The target is a protein from Clostridia annotated as a U32 family peptidase, and the sequence used here may be just one domain of it.

Target sequence: MEAILVQVNPKEIDFLNKIIEGYDGLAMVTTADAKEGLVEVHVTPDTREEVIRILEDFPVPVKILRR

Starting antibody Fv, heavy and light variable domains: VH: QVQLVQSGAEVKKPGASVKVSCKASGYTSGASLMHWVRQAPGQRLEWMGWIVSYVDEKRYSQKFQDRVTITRDTSTTTAYMELSSLRSEDTAVYYCALRYFGGPRELRVIWGQGTMVTVSS VL: DIVMTQSPDSLAVSLGERATINCKSSQSLLYSGSTRNKLAWYQQKPGQPPNLLIYWASTRASGVPDRFSGSGSGTDFTLTISSLQAEDVAVYYCHQYNALPYTFGGGTKVEIK

Backbone model:
């Protein structure tokens, strides 16, 4: 299980979770640091590229810190 | 194939409200965003807001935030945009547009046919 | 708000010739932590809704002919039609979706010379 590290405005963490979880079985989301808006998006080798594309087209600002 | 069908043209007086519907068919999995965009005659497109297809999450343009309400009815797959306190400068074609991925690497944006709203005394 | 400025306002090009449309944003459209610029190009013909041509500054949407290409990064972007066809007569808009509110350029009307 690999993780993509992202940063969002802390108030958008719940929105990020809702959107990613709407893609049934694609990824799991855990909060790494709520105060700093750090979130881990857990993917498989098979889902990594699709998840990155979703994050790069996200409707609110998302900074990818570690792909 | 996704299609968006909007409600018919409206003529309104200043101070009234208008509610435009946008019904989606042939749709859908995952997160999609229903956008509302307007275009006054001869002018550029102007984004008004969006709503998420499966949760009650929405964002509005600050310009319209006090007058626009975007809602959805999941049982009928219909989104609504209501604009209140209409003025003559609100005369425009109002579009709904659905942004979603149709395949792993295929972004799609499907537009409704547009709804003309005319505001005149 | 990110201001989108297009040039020229109108452009007349002979059939089969190259059309070039420029778009400048008041802020960078480069998505942080990515190589993607959140810039799209739309084509709009009279009485019709917009039609997506390009997204991520340079990615051609499905079904869009090869003669349409997008380039640029940061604040400066270009739409090129390599060999203008009669059906390409339209108004073209650039559109940023990097920051709310999303905004559009003023448009470039492309005509046959």
């Amino acid at each position: 299980m690999e993780a993509i590290l992202v940063q969002v405005n802390p108030k958008e963490i719940d929105f990020l979770n809702k959107i990613i979880e709407g893609y049934d079985g694609l990824a799991m989301v855990t909060t790494a640091d709520a105060k700093e808006g750090l979130v881990e998006v857990h993917v498989t080798p098979d889902t990594r590229e699709e998840v990155i594309r979703i994050l790069e087209d996200f409707p609110v600002p998302v900074k990818i810190l570690r792909r | 194939q996704v299609q968006l069908v909007q409600s018919g043209a409206e003529v309104k007086k200043p101070g009234a409200s208008v509610k435009v519907s946008c019904k989606a068919s042939g749709y859908t999995s995952g997160a999609s965003l229903m956008h509302w965009v307007r275009q006054a005659p001869g002018q550029r497109l102007e984004w008004m807001g969006w709503i998420v297809s499966y949760v009650d999450e929405k964002r509005y343009s600050q310009k319209f935030q006090d007058r626009v309400t975007i809602t959805r009815d999941t049982s009928t797959t219909t989104a609504y945009m209501e604009l209140s306190s209409l003025r003559s400068e609100d005369t425009a074609v109002y579009y709904c547009a659905l942004r979603y991925f149709g395949g792993p690497r295929e972004l799609r944006v499907i537009w409704g046919q547009g709804t003309m709203v005319t505001v005149s005394s | 708000d990110i201001v989108m400025t297009q040039s020229p306002d109108s452009l007349a090009v002979s059939l089969g010739e190259r059309a070039t449309i420029n778009c400048k944003s008041s802020q960078s459209l480069l998505y942080s932590g990515s190589t993607r610029n959140k810039l799209a190009w739309y084509q709009q013909k009279p009485g019709q809704p917009p039609n997506l041509l390009i997204y991520w500054a340079s990615t051609r949407a499905s079904g869009v002919p090869d003669r349409f290409s997008g380039s640029g990064s940061g604040t400066d972007f270009t739409l090129t039609i390599s060999s203008l066809q009669a059906e390409d007569v339209a108004v073209y808009y650039c559109h940023q979706y990097n920051a709310l509110p999303y905004t559009f350029g003023g448009g470039t009307k492309v005509e046959i010379k």

The site spans two helices and an adjoining loop and strand. It offers nonpolar surface at Phe15, Ile19, Tyr23 and Pro59, and charges at Glu12, Lys18, Arg53, Glu56 and Asp57. Antibody residues carry H: or L: for the heavy or light chain, target residues have no prefix, and numbering is sequential along each chain. Every structure and binding effect here is a model's estimate, and none has been measured.

## Round 1: light 100

L:p.Leu100Met replaces a CDR-L3 leucine that has no steady contact with the target. Relative to the starting design, it is predicted to favor complex formation, and the variant becomes the current lead.

Methionine just reaches Pro59 and Val60, while L:Ser34 loses its hydrogen bond to Glu56. A flexible, unbranched side chain may suit this nonpolar edge, though such light contact explains little.

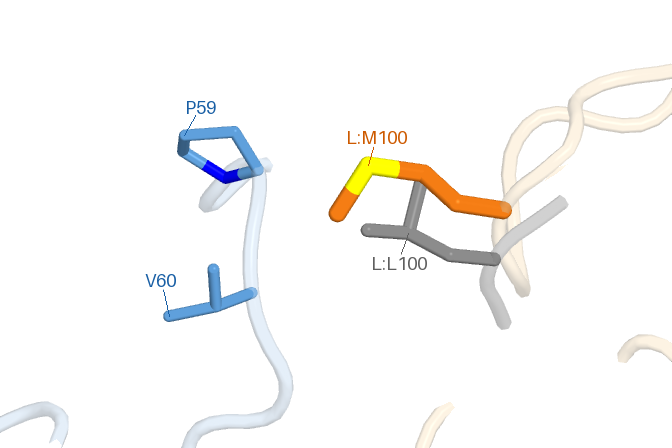
L:p.Leu100Met beside Pro59 and Val60, with the old side chain gray, the new one orange and target residues blue. Dashes in these pictures mark polar contacts in a single prediction; a bond that most other predictions lack is treated as absent in the text.

## Round 2: heavy 59

H:p.Arg59Gly removes a CDR-H2 arginine that forms a salt bridge with Glu12. Against the target, the variant performs worse in the model than the current lead and is dropped.

Glycine makes no steady contact, and L:Trp56 loses its hydrogen bond to Asp57. Leaving Glu12 without its charged partner is the likely cost.

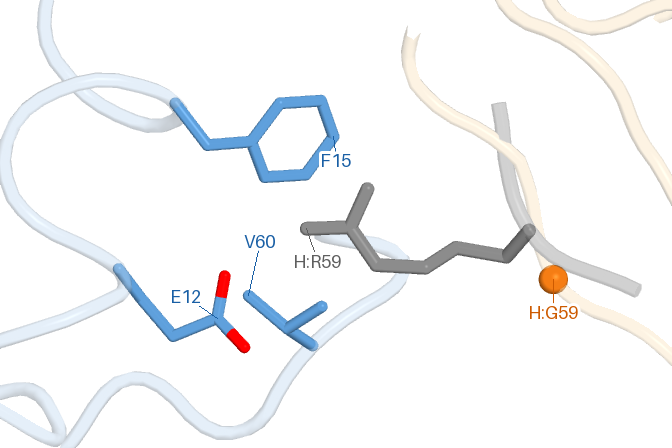
H:p.Arg59Gly with Glu12, Phe15 and Val60.

## Round 3: light 102

L:p.Tyr102Phe takes the hydroxyl from a CDR-L3 tyrosine that hydrogen-bonds to the Pro59 backbone. With it in place, the binder is predicted to match the current lead, so tyrosine stays.

Phenylalanine only grazes Pro59. The lost bond may be worth little, since water can satisfy an exposed backbone group.

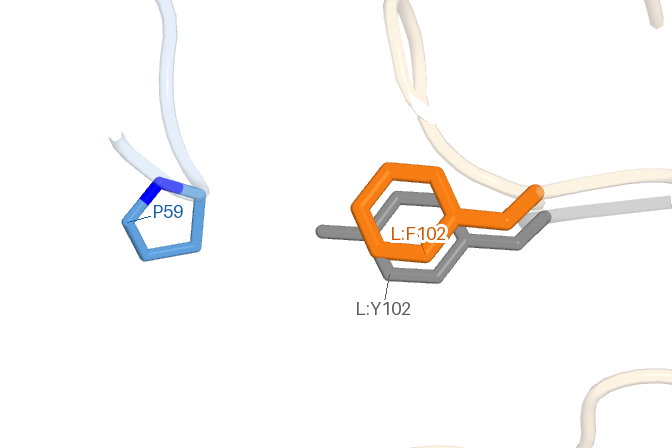
L:p.Tyr102Phe next to Pro59.

## Round 4: light 33

L:p.Gly33Ser adds a side chain in CDR-L1, where glycine brushes Lys63. The computed outcome is flat for binding, and the current lead stands.

Serine hydrogen-bonds to the Ile64 backbone, while H:Ala31 loses its backbone bond to Tyr23. The gain and loss may cancel.

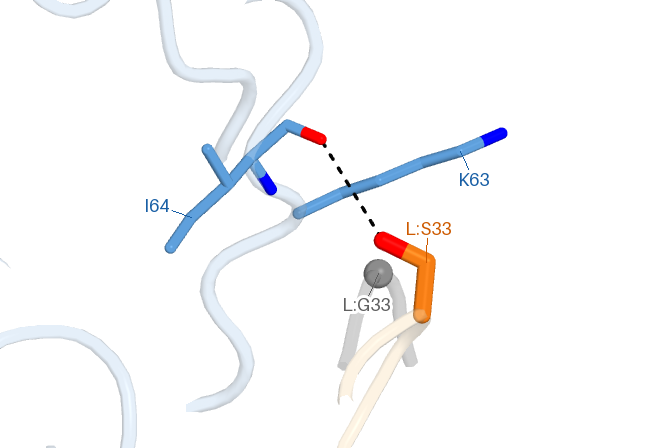
L:p.Gly33Ser near Lys63 and Ile64.

## Round 5: light 36

L:p.Arg36Tyr replaces a CDR-L1 arginine that lies against Glu56 and forms a salt bridge with it. Predicted affinity is far lower than the current lead's, and arginine stays.

The model cannot place this variant with confidence, so its contacts are unknown. A rigid, neutral ring is probably a poor substitute for a flexible cation beside the acidic Glu56 and Asp57.

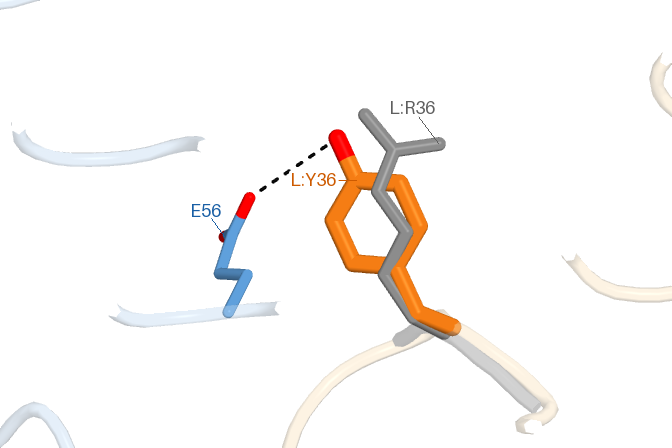
L:p.Arg36Tyr with Glu56.

## Round 6: heavy 101

H:p.Phe101His changes a CDR-H3 ring that rests on Arg53 and Asp57. Relative to the current lead, it seems to leave modelled complex formation unaffected and is not kept.

Histidine covers both residues and hydrogen-bonds to Asp57, but L:Trp56 loses its hold on that aspartate. Asp57 may simply have traded partners.

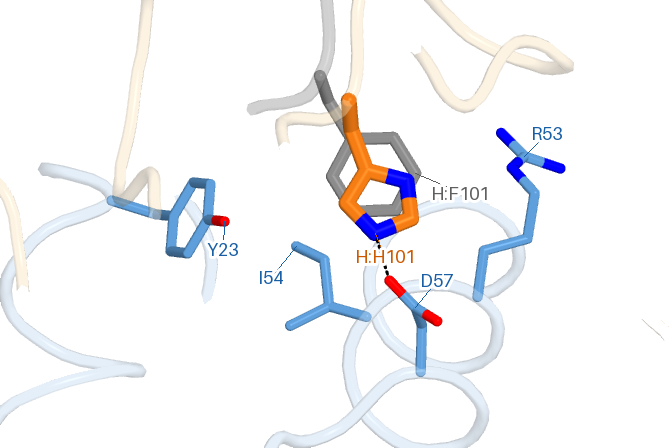
H:p.Phe101His among Tyr23, Arg53, Ile54 and Asp57.

## Round 7: heavy 99

H:p.Arg99Tyr replaces the CDR-H3 arginine that forms a salt bridge with Asp57. The variant performs far worse than the current lead in the prediction and is discarded.

No reliable binding geometry emerges. Loss of the positive charge, a bulky ring at the base of the loop, or both could be responsible.

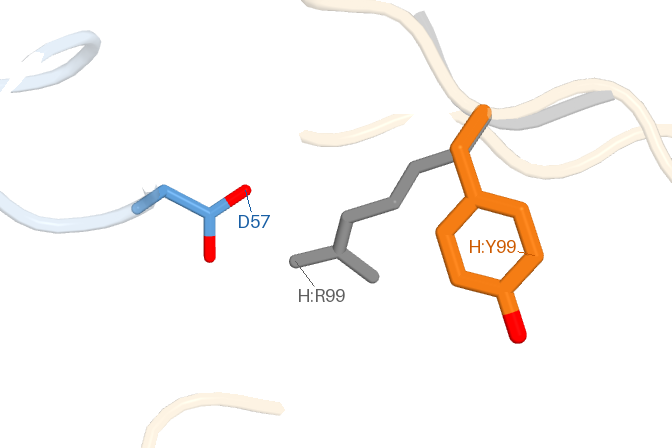
H:p.Arg99Tyr near Asp57, with the variant laid onto the earlier design's pose.

## Round 8: light 102

L:p.Tyr102Leu puts an aliphatic side chain in place of the tyrosine bonded to the Pro59 backbone. The binder is expected to match the current lead, which is retained.

Leucine has no steady target contact, while L:Tyr31 picks up Ile64 and L:Ser34 and L:Lys38 bond to Glu56. Together with round 3, this suggests that neither hydroxyl nor ring is essential.

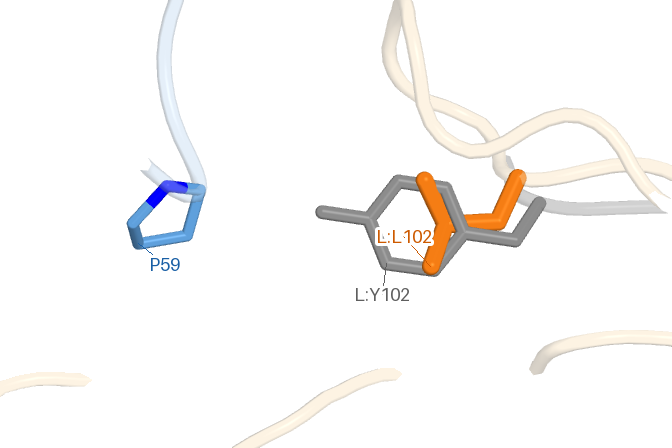
L:p.Tyr102Leu next to Pro59.

## Round 9: light 56 and 100

L:p.Trp56Asp + L:p.Met100Leu replaces a CDR-L2 tryptophan that lies on Arg53 and Asp57 and hydrogen-bonds to the latter. It also reverts the methionine that skims Pro59 and Val60. The computed outcome is negative for binding, so neither substitution is kept.

Neither new residue holds a steady contact, although L:Lys38 gains a salt bridge with Asp57. Aspartate gives up a broad ring and brings negative charge toward an acidic patch. However, undoing round 1 could itself explain the decline.

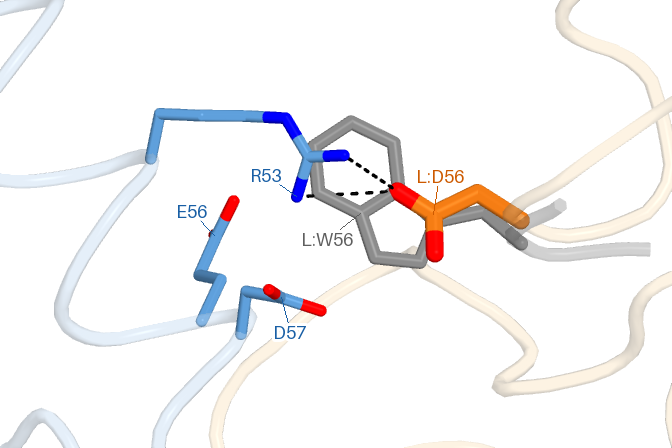
L:p.Trp56Asp with Arg53, Glu56 and Asp57.

## Round 10: light 56

L:p.Trp56Tyr swaps the same tryptophan, over Arg53 and Asp57, for a smaller aromatic residue. Predicted affinity is similar to the current lead's, and tryptophan stays.

Tyrosine loses Arg53 but still lies against Asp57 and hydrogen-bonds to it. A ring bearing a hydrogen-bond donor appears sufficient.

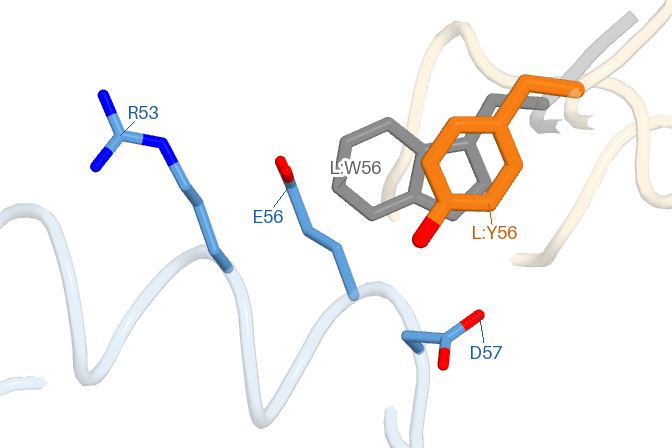
L:p.Trp56Tyr with Arg53, Glu56 and Asp57.

## Round 11: light 34

L:p.Ser34His enlarges a CDR-L1 serine that now makes only glancing contact with Glu56. Relative to the current lead, it is predicted to favor complex formation and is carried forward.

Histidine nestles against Glu56 and Ile64 and hydrogen-bonds to the Val62 backbone. L:Thr35 and the L:Arg36 backbone gain bonds to Glu56, while L:Tyr31 gives up Glu56 and its bonds to the Leu55 and Val62 backbones. The polar ring seems to take over the tyrosine's place and settle the loop around Glu56.

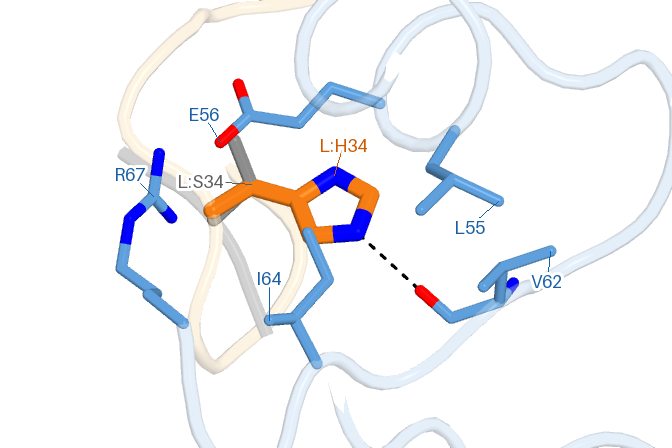
L:p.Ser34His among Leu55, Glu56, Val62, Ile64 and Arg67.

## Round 12: heavy 31 and 99

H:p.Ala31Ile + H:p.Arg99Lys alters a CDR-H1 alanine that touches Ile19 and Tyr23, with a backbone bond to Tyr23, and the arginine paired with Asp57. The variant performs on par with the current lead in the model and is not adopted.

Isoleucine sits on Gly22 and Tyr23, while lysine has no steady contact. The salt bridge may be dispensable if the charge remains, or a gain from isoleucine may mask its loss.

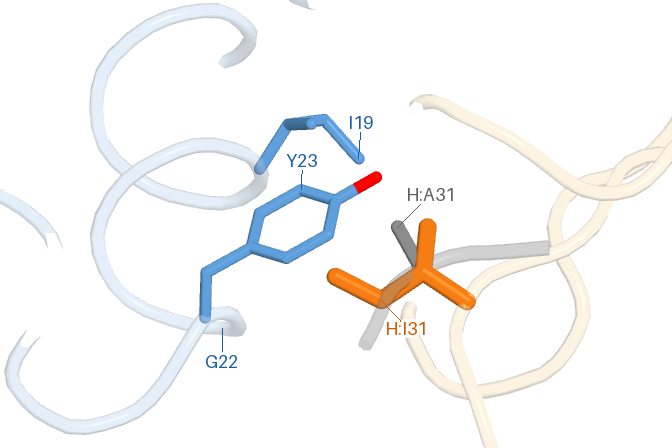
H:p.Ala31Ile beside Ile19, Gly22 and Tyr23.

## Round 13: light 33

L:p.Gly33Ser returns in a loop that now contains L:His34, where the glycine backbone hydrogen-bonds to Arg67. With serine in place, the binder is predicted to underperform the current lead, so glycine stays.

Serine has no steady contact, and L:Thr35 loses its backbone bond to Glu56. The rearranged loop may need a backbone shape that glycine adopts more easily, which would explain why the same substitution is neutral in round 4.

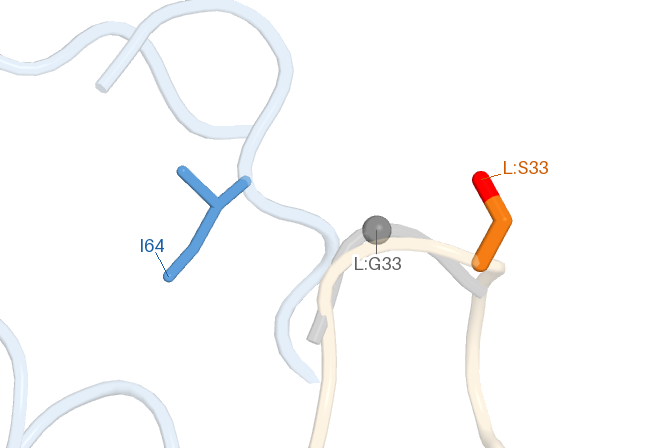
L:p.Gly33Ser near Ile64.

## Round 14: light 33 and 34

L:p.Gly33Ser + L:p.His34Ala replaces both the glycine bonded to Arg67 and the histidine that engages Glu56, Val62 and Ile64. The computed outcome is negative for binding, and the current lead stands.

Serine grazes Glu56 and alanine holds no steady contact. L:Tyr31 returns to Leu55 and Glu56, while L:Thr35 and L:Arg36 lose their backbone bonds to Glu56. The loop seems to slip toward its earlier arrangement, but serine alone is already unfavorable, so alanine's share is unclear.

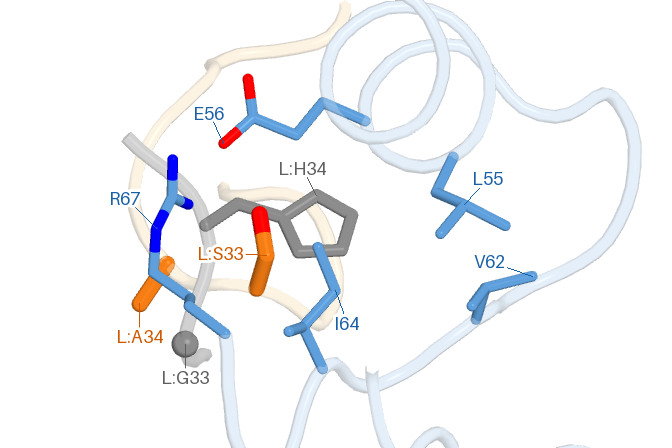
L:p.Gly33Ser + L:p.His34Ala with Leu55, Glu56, Val62, Ile64 and Arg67.

## Round 15: heavy 31 and 102

H:p.Ala31Ile + H:p.Gly102Asp changes the alanine against Ile19 and Tyr23 and a CDR-H3 glycine with no steady target contact. Predicted affinity is higher than the current lead's, and both substitutions are kept.

Isoleucine lies on Ile19 and Tyr23 without the backbone bond, and aspartate makes no steady contact. H:Val52 loses Ile19, and H:Tyr54 loses bonds to the target backbone. Isoleucine may cover the nonpolar patch better, or aspartate may shape its loop. Neither is tested alone, so the credit remains shared.

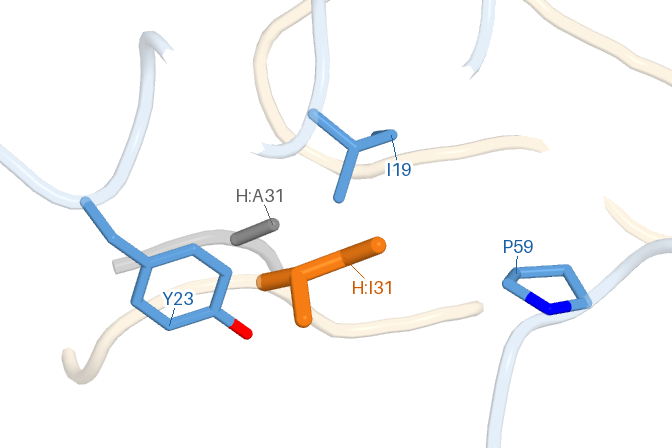
H:p.Ala31Ile with Ile19, Tyr23 and Pro59.

## The resulting design

The best design overall carries H:p.Ala31Ile + H:p.Gly102Asp + L:p.Ser34His + L:p.Leu100Met. It is predicted to bind far better than the starting antibody, with moderate confidence in the modelled interface.

Final sequence: VH: QVQLVQSGAEVKKPGASVKVSCKASGYTSGISLMHWVRQAPGQRLEWMGWIVSYVDEKRYSQKFQDRVTITRDTSTTTAYMELSSLRSEDTAVYYCALRYFDGPRELRVIWGQGTMVTVSS VL: DIVMTQSPDSLAVSLGERATINCKSSQSLLYSGHTRNKLAWYQQKPGQPPNLLIYWASTRASGVPDRFSGSGSGTDFTLTISSLQAEDVAVYYCHQYNAMPYTFGGGTKVEIK

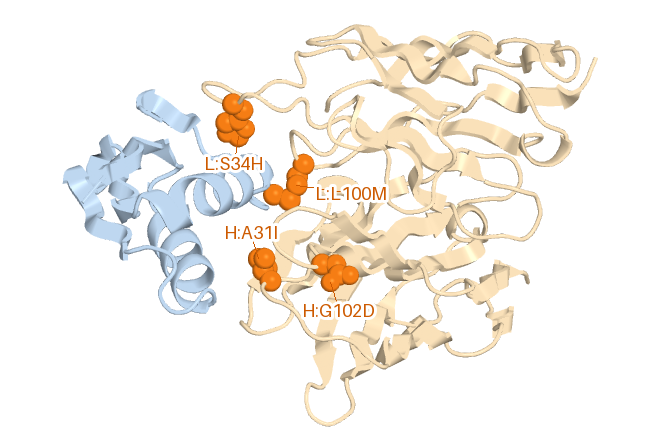
The whole final complex, with the target pale blue, the binder pale orange and side chains that differ from the start as orange spheres.

## What this target wants

The predictions favor positive charge facing the target's acids: H:Arg59 at Glu12, L:Arg36 at Glu56 and H:Arg99 at Asp57. They also favor a polar ring at L:His34 between Glu56 and Ile64, a flexible L:Gly33 beside it, and methionine at light 100 near Pro59 and Val60.

Rings suit the surface around Arg53 and Asp57, with phenylalanine or histidine at heavy 101 and tryptophan or tyrosine at light 56. Light 102 tolerates both nonpolar replacements tried. H:Ile31 on Ile19 and Tyr23 is favored in combination with H:Asp102. H:Leu33, H:Trp50 and H:Val52 cover the Phe15 and Pro59 patch, and H:Glu57 pairs with Lys18, though none of these four is varied.

The predictions argue most strongly against tyrosine in place of L:Arg36 or H:Arg99. They also disfavor glycine at heavy 59, serine at light 33 once L:His34 is present and, less certainly, aspartate at light 56.